# Single substitutions in a nanobody against a Bacillaceae alpha/beta fold hydrolase

The target is an alpha/beta fold hydrolase from Bacillaceae.

Target sequence, possibly a single domain: MIEKGKYADVQGIQTHYHEEGKGEPLLLIHGSGPGVSAWANWRLVFPILSRHYHLYAPDVVGFGYTERPENIQYSVDLWVEHMIAFIETMNLRNVSIIGNSMGGALALHVANRRPDLVKKSF

Starting nanobody, numbered sequentially along the chain: QVQLQESGGGLVQAGGSLRLSCAASGGDVEFLNMAWFRQAPGKAREFAAGILGLSGKTDYEDSVKGRFTISRDNAKNTMYLQMNSLKPEDTAVYYCAAVVYSRSRNIWREGNLDYWGKGTQVTVSS

A model of the two together, with the target as the first chain:
């Protein structure tokens, strides 16, 4: 069963995300592919990691249950900016980031573009 | 840093049209959250229209809805305000403003916008 997440308005994009745990913030960025979502990627590790971190696992725009605005032009830059805007909207500081496949590339781009927000990326 | 420069202001008769331009540098209009504010003589500066960078969604102050259209051209790195059916009450200095990221509050509050142009005068005569 897919666990229901929460929604946040990320600069006009209604963004679906999973949140659990306490402690230092850890952002989980899912990979790409048909039907991919944050829950699809992270569901098996979520109960483990949430024991040690405050987890955030958003659906990147264009994926999962996150809104797909009309006339949006999807690109790596858009996805990176969506993740940075999510970090800002959730008021996260010194966040560590783990990415899966495409999500790993996004994590590196986020860390490079905004090192002031990122503690570590994996 | 983001720099903003307005142009296109001037004198126009009531019922006429003007298009304002806001050229940006140091940031991409595609991802900037950008707005037009206006300040009528003797009044506070107020929000008129805005466009969110990520989504492209637009917002309008009630008094300009249906008459003003905000848009952008990413290739020219420029935001526009098309003003139609102009009224003498639209007479004001129009400012372009921007912020890169919102922290979750009303993004179109004057205090939440970090970058401002010098303004361009629009005068609508009867």
């Amino acid at each position: 069963m897919i666990e229901k997440g929460k929604y946040a308005d990320v600069q006009g994009i209604q963004t679906h995300y999973h949140e659990e745990g306490k402690g230092e913030p850890l952002l989980l960025i899912h990979g790409s592919g048909p039907g991919v979502s944050a829950w699809a990627n992270w569901r098996l590790v979520f109960p483990i990691l949430s024991r040690h971190y405050h987890l955030y696992a958003p659906d990147v725009v264009g994926f999962g249950y996150t809104e797909r605005p009309e006339n949006i032009q999807y690109s790596v830059d858009l996805w990176v900016e969506h993740m940075i805007a999510f970090i800002e909207t959730m008021n996260l500081r010194n966040v560590s980031i783990i990415g899966n496949s495409m999500g790993g590339a996004l994590a590196l781009h986020v860390a490079n573009r905004r090192p002031d927000l990122v503690k570590k990326s994996f | 840093q983001v720099q903003l420069q307005e142009s296109g202001g001037g004198l126009v008769q009531a019922g006429g049209s003007l298009r304002l331009s806001c050229a940006a540098s140091g940031g991409d209009v595609e991802f900037l959250n950008m707005a037009w504010f206006r300040q009528a003589p003797g009044k506070a500066r107020e929000f008129a229209a805005g466009i969110l960078g990520l989504s492209g969604k637009t917002d309008y102050e009630d008094s300009v809805k249906g008459r003003f259209t905000i848009s952008r051209d990413n290739a020219k790195n420029t935001m526009y305000l098309q003003m139609n059916s102009l009224k003498p009450e639209d007479t004001a200095v129009y400012y372009c403003a921007a912020v890169v990221y919102s922290r979750s509050r009303n993004i179109w509050r004057e205090g939440n916008l970090d970058y401002w142009g010098k303004g361009t005068q629009v005068t609508v005569s009867s």

All structures and binding effects described here are computed, and none has been measured.

## D114E

D114E, when placed in the starting design, leaves predicted binding about where it was. The binder's Asp114 in CDR3 makes no stable contact with the target, and neither does the longer glutamate, which has the same charge. The starting design remains the current lead.

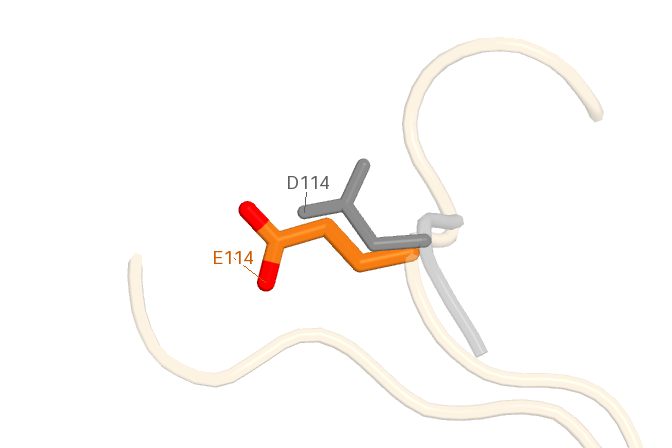
D114E, with no target residue near enough to draw; close-ups show the old side chain in gray, the new in orange and target residues in blue. Here and below, any dashes link polar atoms that lie close in one sampled model; the description keeps to bonds found in a majority of the models.

## N33H

What N33H does to predicted binding is weaken it sharply. The binder's Asn33 in CDR1 only grazes the target's Gln11, yet the histidine variant cannot be placed on the target with confidence. The ring may be too bulky here, but there are no reliable new contacts to confirm this. Asn33 is kept.

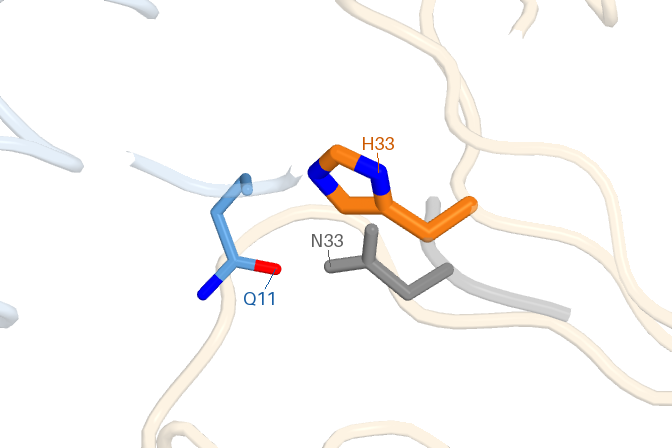
N33H beside the target's Gln11.

## V100R

The V100R variant shows a rise in predicted affinity and becomes the current lead. The binder's Val100 in CDR3 makes only marginal contact with the target's Gln11, as does the arginine, so the contacts do not explain the gain. A long, positive side chain may suit a site that includes the target's acidic Asp77, Glu81 and Glu88.

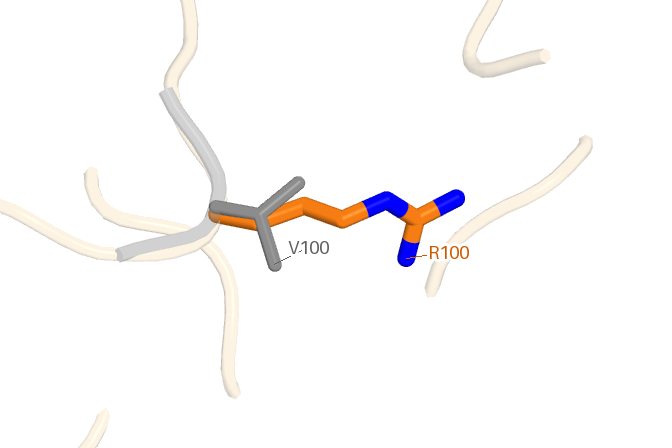
V100R, with no target residue within drawing range.

## S55T

Once S55T is made, the modelled interaction is weaker than in the current lead. The binder's Ser55 in CDR2 hydrogen-bonds to the backbone of the target's Gln11 and rests against Gly12. Threonine gives up these contacts and leans on the target's Ile13 and Pro69.

Neighboring contacts rearrange: the binder's Leu54 trades the target's His82 for Leu78, while the binder's Phe31 and Lys57 lose their packing against Leu78 and Gly12, respectively. The binder's Arg100 gains a salt bridge to the target's Glu81, but the added methyl group probably disturbs the fit of CDR2. Ser55 stays.

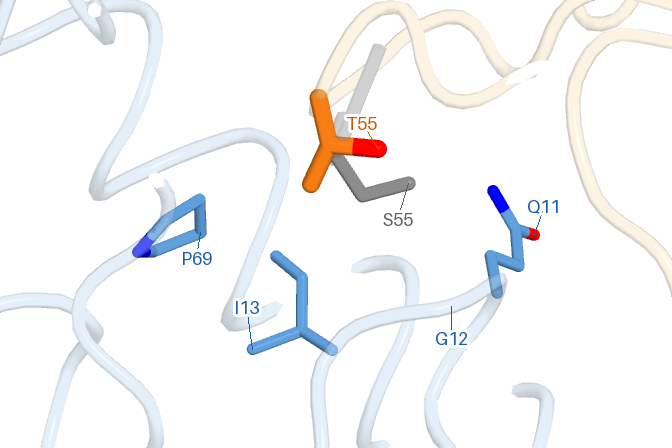
S55T with the target's Gln11, Gly12, Ile13 and Pro69.

## R103Y

Given R103Y, the expected binding is greatly diminished. The binder's Arg103 in CDR3 forms a salt bridge with Glu88 on a target helix, despite lying near the target's like-charged Arg93. Tyrosine rests against the target's Thr89 and cannot supply the charge pair. The backbone hydrogen bond from the binder's Ser102 to the target's Gln11 also disappears, suggesting that the disturbance spreads along the loop. The current lead is retained.

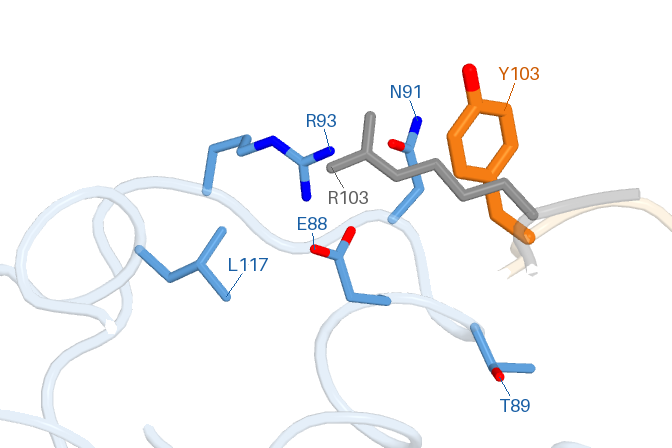
R103Y among the target's Glu88, Thr89, Asn91 and Arg93.

## R103V

All told, the R103V variant is predicted to bind more weakly than the current lead and is set aside. Valine touches the target's Glu88 and Thr89 but forms no salt bridge. The binder's Ser102 again loses its bond to the target's Gln11, and the binder's Tyr101 loses contact with the target's Ala85. Removing the positive charge near the target's Arg93 apparently does not make up for these losses.

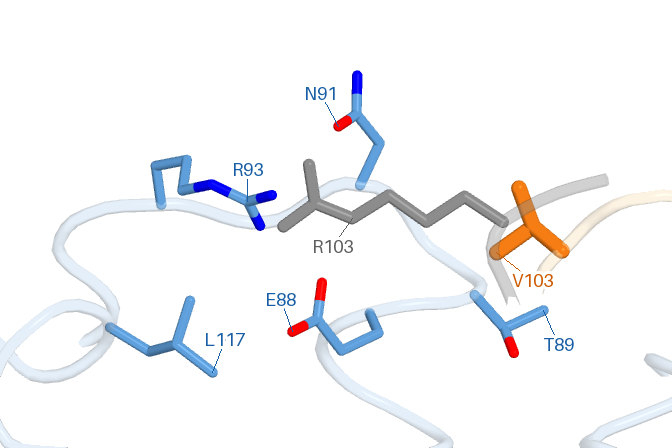
R103V near the target's Glu88, Thr89 and Arg93.

## R103I

R103I, introduced into the current lead, shifts predicted binding unfavorably. Like valine, isoleucine lies against the target's Glu88 and Thr89, while the salt bridge and the bond from the binder's Ser102 to the target's Gln11 are lost. Uncharged side chains of different sizes all fall short, which suggests that this position needs arginine's charge and reach. Arg103 is kept.

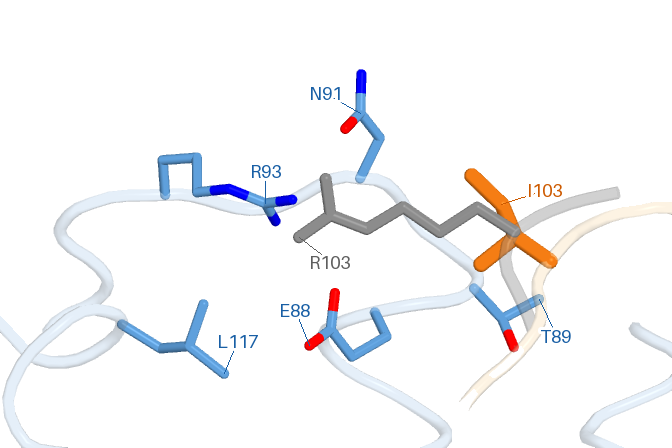
R103I alongside the target's Glu88, Thr89 and Arg93.

## L52Y

The predicted effect of L52Y is to strengthen binding. The binder's Leu52 in CDR2 only brushes the target's loop residues Gln11 and Gly12, whereas tyrosine sits firmly against them. A flat ring plausibly suits the backbone that a glycine leaves exposed.

The binder's Ser55 also gains contact with the target's Pro69, and its Arg100 forms a salt bridge with the target's Glu81 while approaching the like-charged Arg113. The binder's Leu54 and Tyr101 lose contact with the target's His82 and Ala85, respectively. This variant, carrying V100R and L52Y, becomes the current lead.

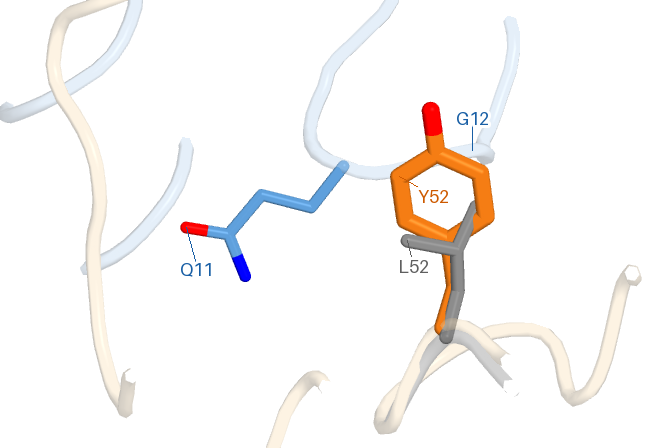
L52Y with the target's Gln11 and Gly12.

## Y101I

The Y101I variant registers a large drop in predicted affinity. The binder's Tyr101 in CDR3 hydrogen-bonds to the target's Glu81 and lies across Glu81, Ile84, Glu88 and Arg114. Isoleucine touches only the target's Gln11 and Glu81, bonding to Gln11 through its backbone.

The pose shifts, breaking the salt bridge from the binder's Arg100 to the target's Glu81 and separating the binder's Phe31 from the target's Leu78. Tyrosine therefore seems to help position the whole nanobody, and it is retained.

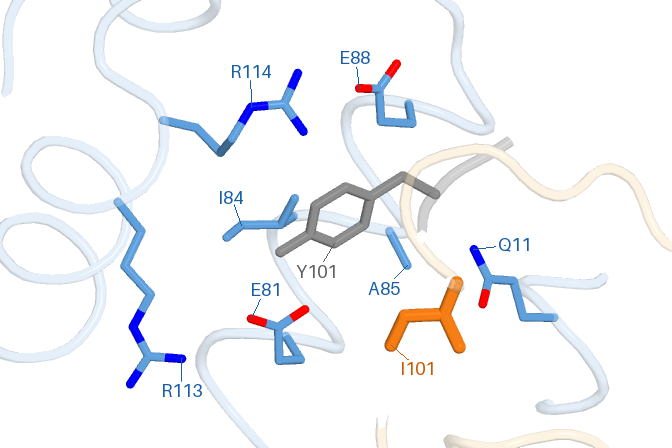
Y101I among the target's Gln11, Glu81, Ile84, Glu88 and Arg114.

## Y101A

With Y101A in place, the computed interaction is undermined, though less than with isoleucine. Alanine has neither ring nor hydroxyl, and it meets only the target's Glu88 and Thr89 in a shifted pose. The binder's Phe31 leaves the target's Asp77 and Leu78, and its Ser55 leaves Pro69.

The binder's Phe31 and Leu54 now form backbone hydrogen bonds to the target's Gln11, which its Asn33 also contacts. These gains may soften the loss, but the current lead stands.

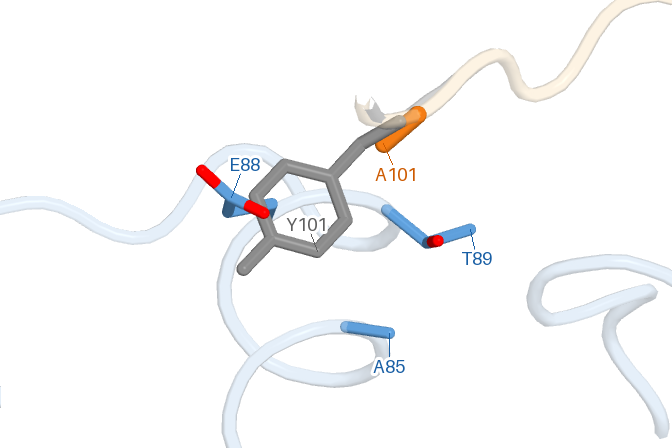
Y101A near the target's Ala85, Glu88 and Thr89, with the old binder overlaid on the new pose.

## V29I

Given V29I, binding is expected to improve. Neither valine nor isoleucine at this CDR1 position holds a contact with the target, so any effect is probably indirect, perhaps through the loop's internal packing. The binder's Arg100 gains a backbone hydrogen bond to the target's Gln11 and no longer lies close to Arg113, while the binder's Lys57 loses its packing against the target's Gly12. V29I joins V100R and L52Y in the current lead.

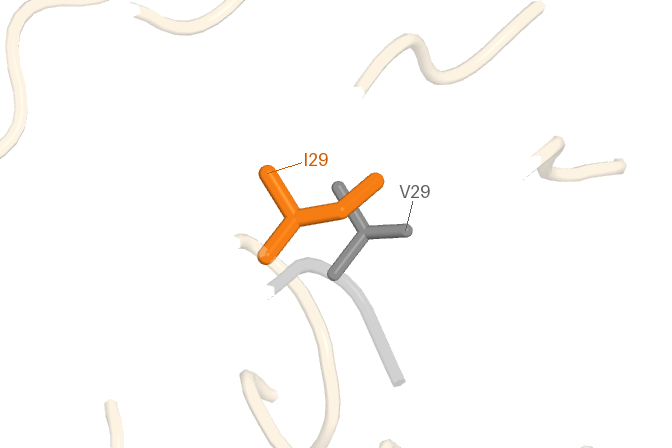
V29I, with no target residue close enough to show.

## Y52R

Overall, the Y52R variant is predicted to bind far more weakly than the current lead. Arginine still lies against the target's Gln11 and Gly12, and the binder's Asn33, Leu54 and Ser55 add contacts with that loop.

The losses fall in CDR3: the binder's Arg100 gives up its backbone bond to the target's Gln11, and its Tyr101 loses packing against the target's Glu81 and Arg114. A flexible, charged side chain may seat the nanobody less well than a neutral one, even while touching the same residues. Tyr52 stays.

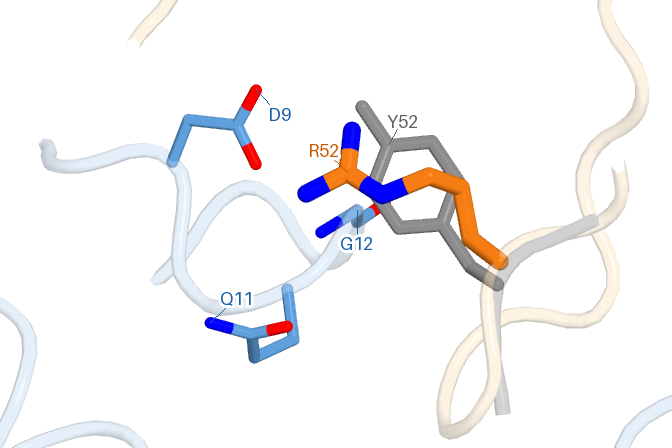
Y52R with the target's Asp9, Gln11 and Gly12.

## L32P

L32P, placed in the current lead, moves predicted binding in an unfavorable direction. Neither the binder's Leu32 nor the proline has a persistent target contact. However, like charges draw together: the binder's Glu30 nears the target's Asp77, and the binder's Arg100 nears the target's Arg113. Proline restricts the backbone and may reshape CDR1 enough to create these repulsions. The substitution is dropped.

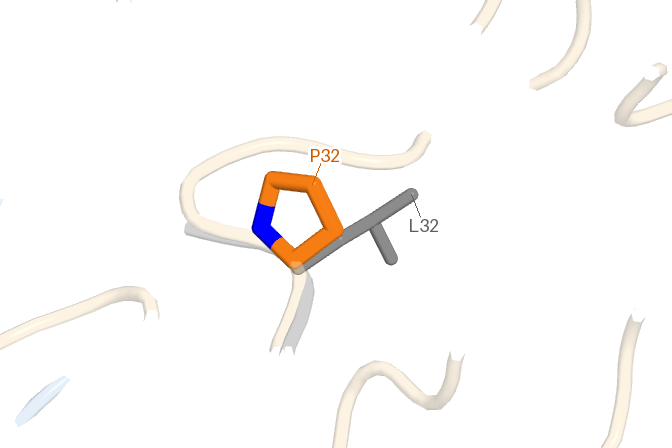
L32P, with no target residue near enough to appear.

## S102T

What S102T does to modelled binding is leave it essentially as is. The binder's Ser102 in CDR3 hydrogen-bonds to the target's Gln11 through its backbone, and threonine keeps that bond. The extra methyl group appears to be tolerated without benefit, so the current lead keeps serine.

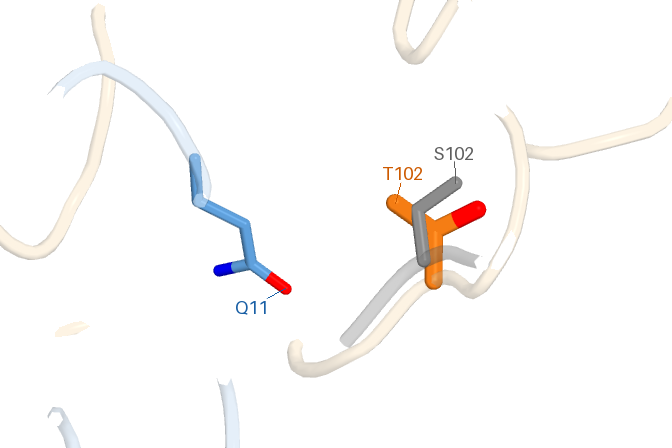
S102T next to the target's Gln11.

## R100I

The R100I variant shows a steep fall in predicted affinity. In the current lead, the binder's Arg100 makes a salt bridge with the target's Glu81 and a backbone hydrogen bond to Gln11. Isoleucine keeps neither and only skims Gln11, much as the original valine did. The binder's Arg103 also loses its hydrogen bond to the backbone of the target's Asn91. The results with valine and isoleucine suggest that this position favors a long, positive side chain over a branched hydrophobic one. Arg100 is retained.

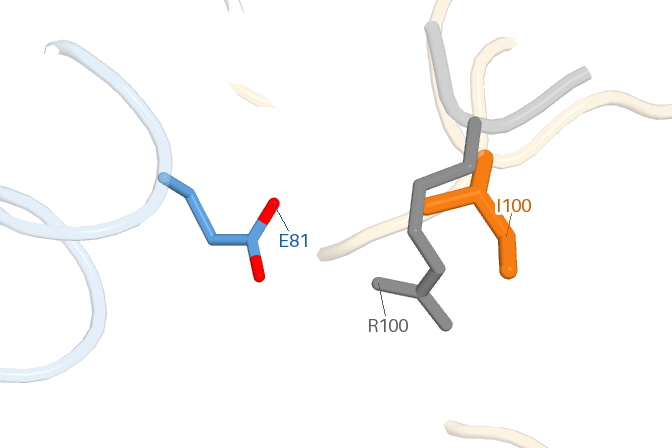
R100I and the target's Glu81.

## S102I

Once S102I is made, the predicted interaction is weakened. Isoleucine preserves the backbone bond to the target's Gln11 and adds packing against it, as does the binder's Leu54. However, the binder's Arg103 loses its packing against the target's Glu88 and its hydrogen bonds to Asn91. Since threonine is tolerated, branching alone is an unlikely cause; the larger, nonpolar side chain may displace its neighbor. The current lead is unchanged.

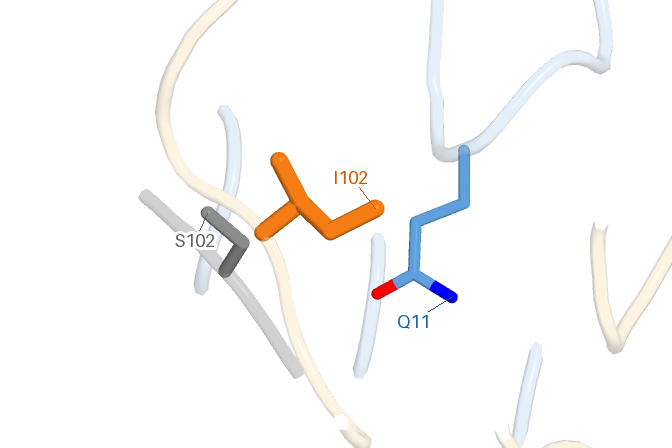
S102I beside the target's Gln11.

## Y101F

Given Y101F, the expected binding is diminished. Removing the hydroxyl from the binder's Tyr101 eliminates its hydrogen bond to the target's Glu81. The ring leaves the target's Glu81, Ile84 and Arg114 and settles against Gln11, Ala85, Glu88 and Thr89.

The binder's Arg103 loses packing against the target's Glu88 and its bonds to the backbone of Asn91 and Leu92. It gains a bond to the Glu88 backbone, and the binder's Asn33 gains one to the target's Gln11. The hydroxyl appears to hold the ring in place, and Tyr101 is kept.

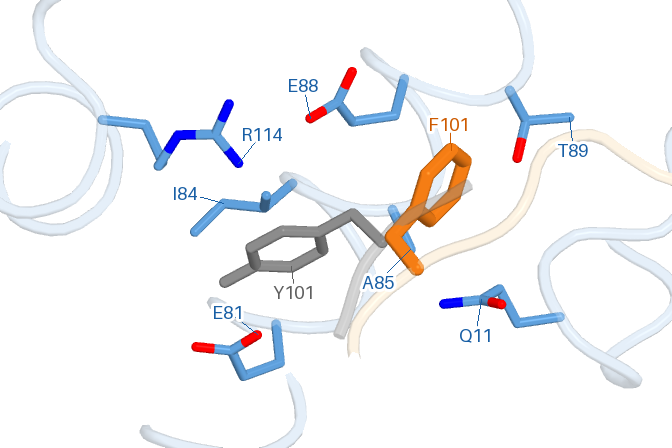
Y101F among the target's Gln11, Glu81, Ala85, Glu88, Thr89 and Arg114.

## The final design

The best design overall carries V29I, L52Y and V100R. It is predicted to bind far better than the starting nanobody, and its interface is modelled with confidence.

Final sequence: QVQLQESGGGLVQAGGSLRLSCAASGGDIEFLNMAWFRQAPGKAREFAAGIYGLSGKTDYEDSVKGRFTISRDNAKNTMYLQMNSLKPEDTAVYYCAAVRYSRSRNIWREGNLDYWGKGTQVTVSS

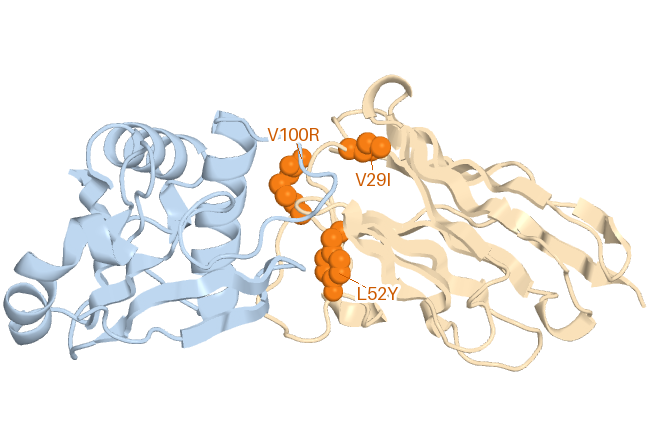
The final complex, with the target in pale blue, the binder in pale orange and the side chains that differ from the start as orange spheres.

## What the predictions favor

Along the target's acidic helix, the predictions favor long, positive side chains flanking a tyrosine in CDR3. The binder's Arg100 pairs with the target's Glu81, and its Arg103 pairs with Glu88 while bonding to Asn91 and Leu92. Between them, Tyr101 appears to need both its ring and its hydroxyl. The binder's Phe31 and Leu54, which were not varied, cover the same helix around the target's Leu78 and Glu81.

At the target's Gln11–Gly12 loop, the predictions favor an aromatic ring at binder position 52, serine at 55 and a small polar residue at 102. The backbones of binder residues 100 and 102 bond to the target's Gln11, and the binder's Lys57, also not varied, bonds to the Gly12 backbone and pairs with Glu67. Away from direct contact, isoleucine is preferred to valine at binder position 29.

The changes to avoid in the binder are uncharged replacements for Arg100 or Arg103, loss of Tyr101, arginine at 52, proline at 32 and added bulk at 33 or 55, along with a large hydrophobic residue at 102. New packing contacts generally fail to improve predicted binding when they come at the cost of CDR3's salt bridges and hydrogen bonds.